Q: The target is the UPF0758 protein CT0611 from Chlorobaculum tepidum.

Target sequence: MNLKVKGARDVFEYMKGRIPDETKEHLFVLFLSTKNQILRHETITIGTLTASLIHPREIFKAAIRESAHSIILVHNHPSGDVQPSNADKQVTSILKKAGDLLQIELLDHVIVGNNDWFSFRDHALL

Starting nanobody, numbered sequentially rather than by an antibody scheme: QLQLVESGGGLVQAGGSLRLSCTASGSIYAMGWFRQGPGKEREFVASIHGKMGSTYYVDSVEGRFTISRDNAKNTLYLQMNSLKSEDTAVYYCAARDWGYDYDHDHWGKGTRVTVSS

Here is the predicted structure of the unmutated complex.
């Protein structure tokens, strides 16, 4: 039975133990069902996040293949500081626009640190 | 029934300071301040979230406004310094419901801030 996420805390808890090398920055996408169950996650990039590394067509191709209703972005900051960078905001904006056009909602972007997280949705950035 | 009650608004001269408070009737994980100026849409000002109290500010207030909270009192604060006439607005406290199934923002009734030149 797939895990249902009710909010950003559940996303943070899901990612525990699922980041292969916490000393490196990873960006993941979670594909969600209509009931906000995690269908699966996929690693998008490893290393410092830049907007030029993000390819919306590949993310949404995967989302369509998974029959995802919505997606969540997750990435870690190895420093433990969960403040979004300008690159984080730019990536979020690009994928929100693409999702709106395709009607596959970007439901949240969650930055995870050591014992804390930052949710774009909870801070009204989505 | 979560209730949010703002206070601390008023008339202040440009360059002055005000401190807004928002008391919630229960625990809320993410809280923020929004404002609506005359003839404008409601816009984001500042937010605070998480156990460590991560904060985020719109560019136009960064360095002048400080958001904080007292979790024991379920109270959110906005310290507003170096006020400008452009800061004139009704300021709203907001809390987001916890849940992706349903996006329920809880809003206070607002407190008016008027900055005179």
């Amino acid at each position: 039975m797939n895990l249902k996420v009710k909010g950003a805390r559940d996303v943070f808890e899901y990612m525990k133990g699922r980041i292969p090398d916490e000393t490196k920055e990873h960006l993941f996408v979670l594909f969600l069902s209509t009931k906000n169950q995690i269908l699966r996650h996929e690693t998008i990039t490893i290393g410092t996040l830049t907007a030029s590394l993000i390819h919306p067509r590949e993310i949404f191709k995967a989302a369509i293949r998974e029959s995802a209703h919505s997606i969540i972005l997750v990435h870690n900051h190895p420093s433990g500081d969960v403040q979004p960078s300008n690159a984080d905001k730019q990536v979020t904006s690009i994928l929100k626009k693409a999702g709106d056009l395709l009607q596959i909602e970007l439901l949240d972007h969650v930055i995870v640190g050591n014992n804390d997280w930052f949710s774009f949705r909870d801070h009204a950035l989505l | 029934q979560l209730q949010l009650v703002e206070s601390g608004g008023g008339l202040v001269q440009a360059g002055g300071s005000l401190r807004l408070s928002c008391t919630a009737s229960g625990s809320i994980y993410a809280m923020g301040w929004f404002r609506q100026g005359p003839g404008k849409e409601r816009e984001f000002v500042a937010s605070i979230h998480g156990k460590m109290g991560s904060t985020y500010y719109v560019d136009s207030v960064e360095g002048r406004f400080t958001i904080s909270r007292d979790n024991a009192k379920n109270t959110l604060y906005l310290q507003m310094n170096s006020l400008k006439s452009e800061d004139t607005a009704v300021y709203y406290c907001a809390a987001r419901d916890w849940g992706y199934d349903y996006d329920h923002d809880h809003w206070g009734k607002g407190t008016r801030v008027t900055v005179s030149s």

A: All structures and binding effects discussed here are computed predictions, not experimental results.

Q: What does the binder edit H49F do?

A: The starting binder has no reliable pose, so H49 has no assignable contacts. Predicted affinity stays about the same. Phenylalanine leaves the pose just as uncertain, and the start remains the baseline.

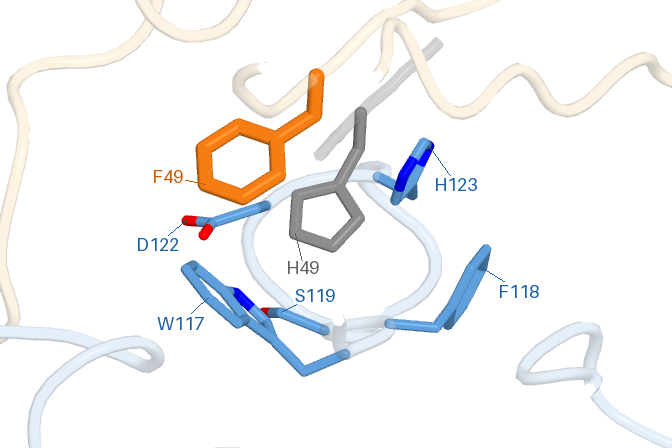
H49F near target W117, F118, S119, D122 and H123, with the old side chain gray, the new one orange and target residues blue. Throughout, dashed lines are the polar contacts of just the one model drawn; the discussion ignores those that don't recur across predictions.

Q: And H49N, from the same start?

A: Again predicted affinity hardly moves, so the baseline stands. N49 does hydrogen-bond to target D122 and rest against D122 and H123, but these contacts bring no clear benefit.

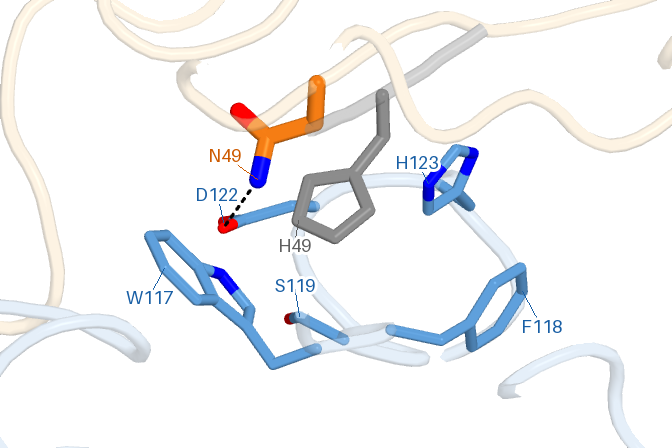
H49N beside target W117, F118, S119, D122 and H123.

Q: What about H49T?

A: Predicted affinity increases, and this design becomes the baseline. T49 lies against D122 and H123, both in a target helix. Asparagine reaches the same pair, so threonine's advantage may be a shorter side chain that fits more easily.

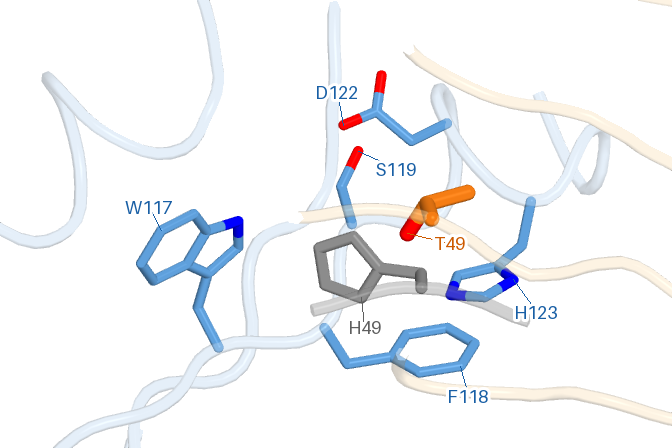
H49T with target W117, F118, S119, D122 and H123.

Q: Binder A30 sits against target D122. How does A30E fare?

A: Predicted affinity decreases, so alanine stays. The binder can no longer be placed reliably. A larger, negatively charged side chain probably suits this spot poorly because it faces an aspartate.

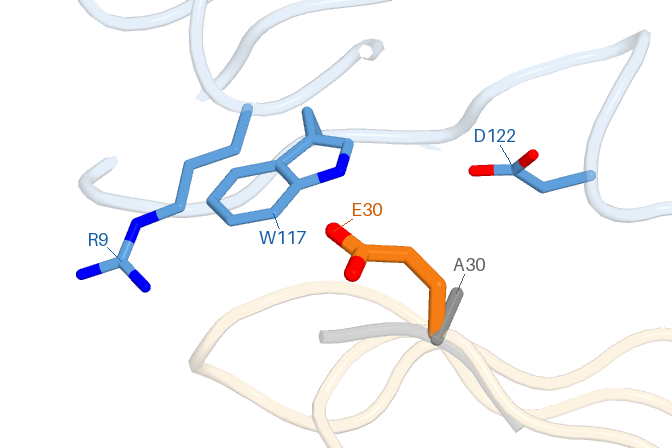
A30E near target R9, W117 and D122, with the old binder overlaid on the new pose.

Q: Binder H104 has no consistent contact with the target. What happens with H104R?

A: There is little change in predicted affinity, and the edit is dropped. Arginine finds no steady partner either. Elsewhere, hydrogen bonds form to target R9 and D116 while one to R121 disappears, with no evident net gain.

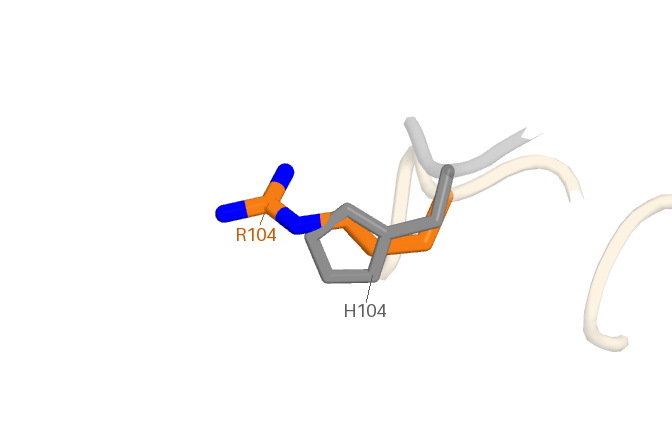
H104R, with no target residue near enough to show.

Q: Binder S54 only grazes target D116, W117 and H123. What does S54D do?

A: It leaves predicted affinity about level, and the baseline keeps serine. D54 merely brushes target W117 and H123. Binder D59 gains a salt bridge to target K89, but some packing on target D122 and D116 goes, so the shifts may cancel.

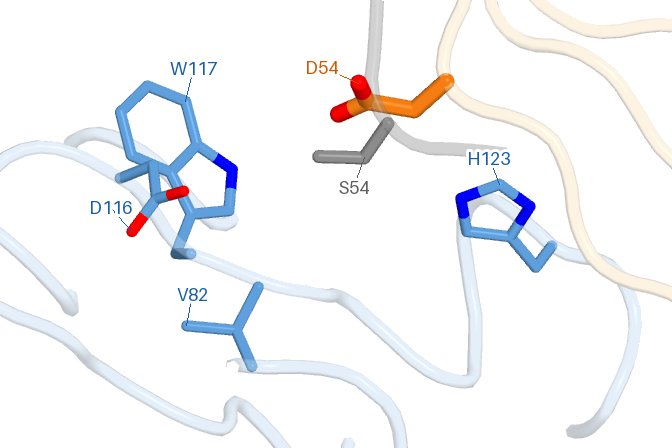
S54D among target V82, D116, W117 and H123.

Q: Back at binder H104, which lacks a steady partner, what about H104Y?

A: Predicted affinity increases greatly, and H104Y joins H49T in the baseline. Y104 hydrogen-bonds to the backbone of target D122 and leans on A124. Tyrosine plausibly combines a packing surface with a well-placed hydroxyl in a way that histidine and arginine cannot.

The wider interface shifts too, which may contribute. Binder S54 gains a hydrogen bond to target H123 and binder D59 a salt bridge to target K89, while binder D101 loses its bridge to target K4.

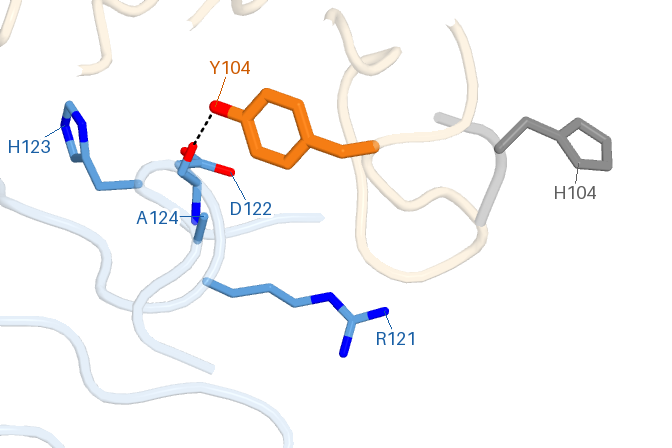
H104Y near target R121, D122, H123 and A124, with the old binder overlaid on the new pose.

Q: Binder W98 rests on the target loop residues K6 and G7, which binder G99 just skims. How do W98F and G99Y do together?

A: This design brings a large decrease in predicted affinity, and neither edit is kept. F98 makes only glancing contact with target K6, G7 and D122, while Y99 presses against K6. The binder loses hydrogen bonds to target D122 and H123 and the salt bridge to K89. Replacing a flexible glycine with a bulky ring may reshape the binder's loop, though the pair does not reveal which edit is responsible.

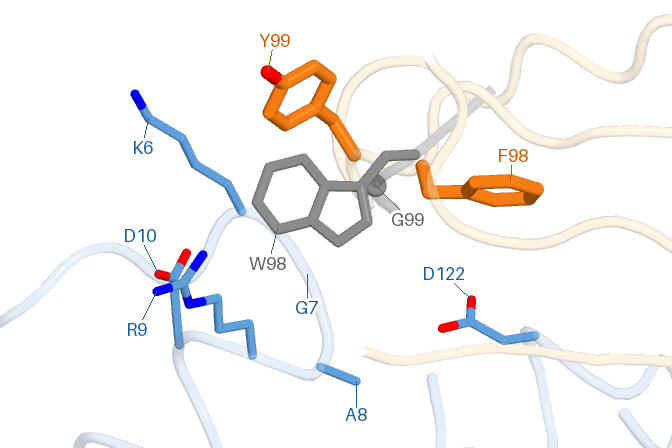
W98F and G99Y with target K6, G7, A8, R9, D10 and D122.

Q: Binder Y56 nestles against target P84, F118, H123 and L125 and hydrogen-bonds to K89. What follows from Y56I?

A: Predicted affinity decreases sharply, so tyrosine stays. Isoleucine touches the same patch but has no hydroxyl to offer target K89. Hydrogen bonds to target R121 also vanish, and those to H123 change partners. Hydrophobic contact alone seems insufficient here, and the ring and hydroxyl may help set the binder's orientation.

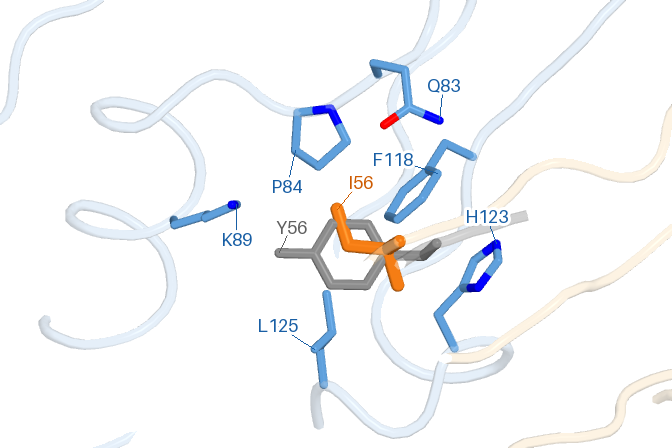
Y56I among target Q83, P84, K89, F118, H123 and L125.

Q: What about I48T with W98A? Binder I48 scarcely reaches target H123, and binder W98 lies on target K6 and G7.

A: Predicted affinity is essentially unchanged, and the baseline holds. T48 remains marginal, A98 has no steady contact, and some packing on target H123 and L107 is lost. Tryptophan's bulk therefore looks dispensable, which points tentatively to G99Y as the trouble in the earlier pair.

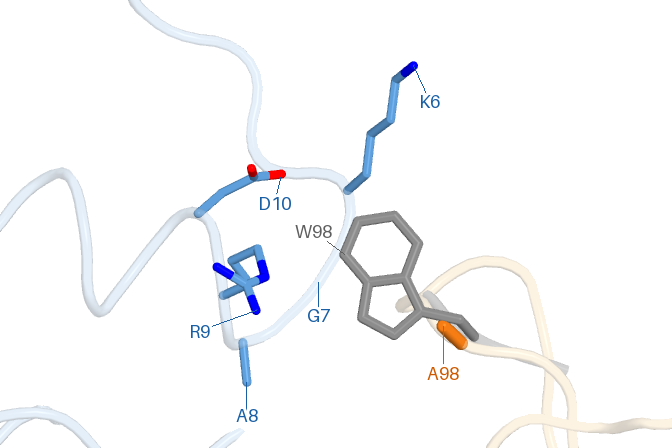
W98A beside target K6, G7, A8, R9 and D10.

Q: Binder K51 has no regular target partner, and binder W98 still sits on target K6 and G7. How does K51D with W98Y turn out?

A: A slight increase in predicted affinity carries both edits into the baseline. D51 forms a salt bridge with target R9 and rests against W117. Y98 lies along target K6, G7 and R9, hydrogen-bonding to the backbones of G7, R9 and D10 and to the D10 side chain. An acid should suit that arginine better than lysine does, and a hydroxyl can engage exposed backbone, but neither edit can be credited alone.

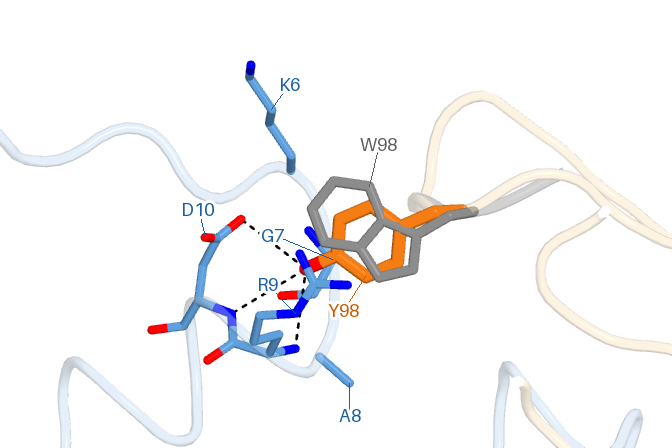
W98Y beside target K6, G7, A8, R9 and D10.

Q: Binder S47 touches target H123 and hydrogen-bonds to it. What does S47T change?

A: Predicted affinity holds steady, so serine remains. T47 makes both of the same contacts, suggesting that its hydroxyl does the same job and its extra methyl is tolerated.

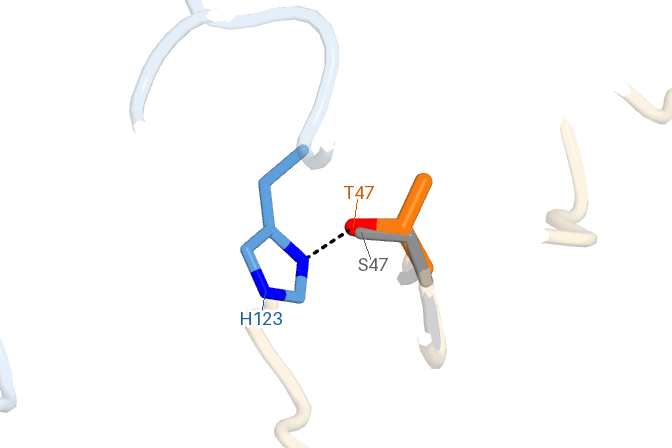
S47T next to target H123.

Q: And T49S, where the binder's threonine lies against target D122?

A: No real difference in predicted affinity emerges, and the baseline keeps threonine. S49 hydrogen-bonds to target D122 and touches H123, while binder R96 trades contacts with target R121 for a salt bridge to D122. Either small hydroxyl-bearing residue appears to fit.

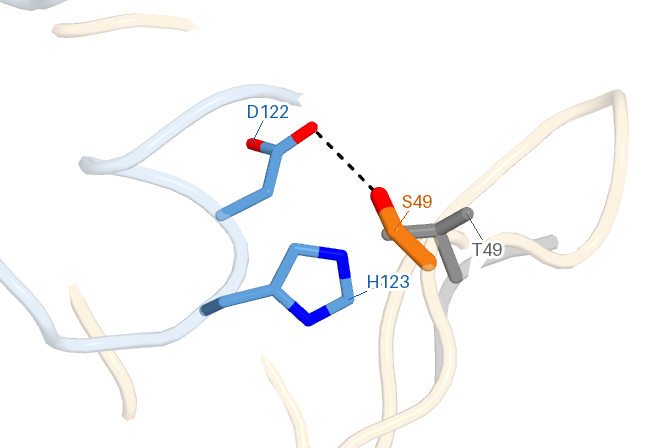
T49S next to target D122 and H123.

Q: What does I48T do alone, given the binder isoleucine's faint contact with target H123?

A: Predicted affinity is about the same, and the edit is not adopted. T48 makes equally faint contact. Despite some reshuffling elsewhere, this side chain seems to contribute little to the interface.

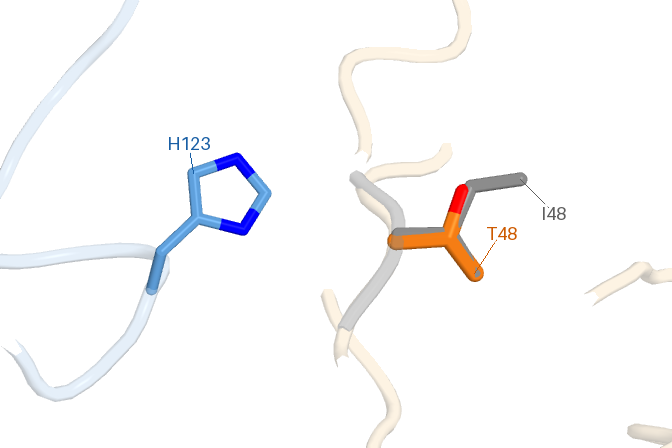
I48T with target H123.

Q: Which design comes out best overall?

A: The one carrying H49T, K51D, W98Y and H104Y. Its predicted affinity increases greatly over the start, and its interface is modelled with confidence.

Its sequence is: QLQLVESGGGLVQAGGSLRLSCTASGSIYAMGWFRQGPGKEREFVASITGDMGSTYYVDSVEGRFTISRDNAKNTLYLQMNSLKSEDTAVYYCAARDYGYDYDYDHWGKGTRVTVSS

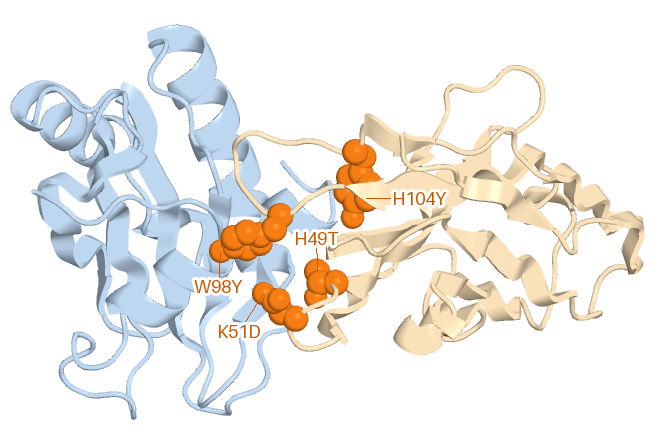
The whole final complex, with the target pale blue, the binder pale orange and side chains that differ from the start as orange spheres.

Q: What does this target want from a binder?

A: The predictions most strongly favor tyrosine at binder positions 56 and 104. The first covers target P84, F118, H123 and L125 while bonding to K89, and the second reaches target A124 and the backbone of D122. Beside target D122 and H123, they favor a small hydroxyl-bearing side chain at binder position 49 and accept serine or threonine at 47. Binder D51 and Y98 together add a little around target R9.

Binder Y29 hydrogen-bonds to target D122, and binder Y100 contacts target K6, G7, A8, I72, D108 and R121, although no edit tests either position.

The predictions argue against glutamate at binder position 30, isoleucine at 56, and the pairing of F98 with Y99. Adding a charge through S54D or H104R offers no expected gain in affinity.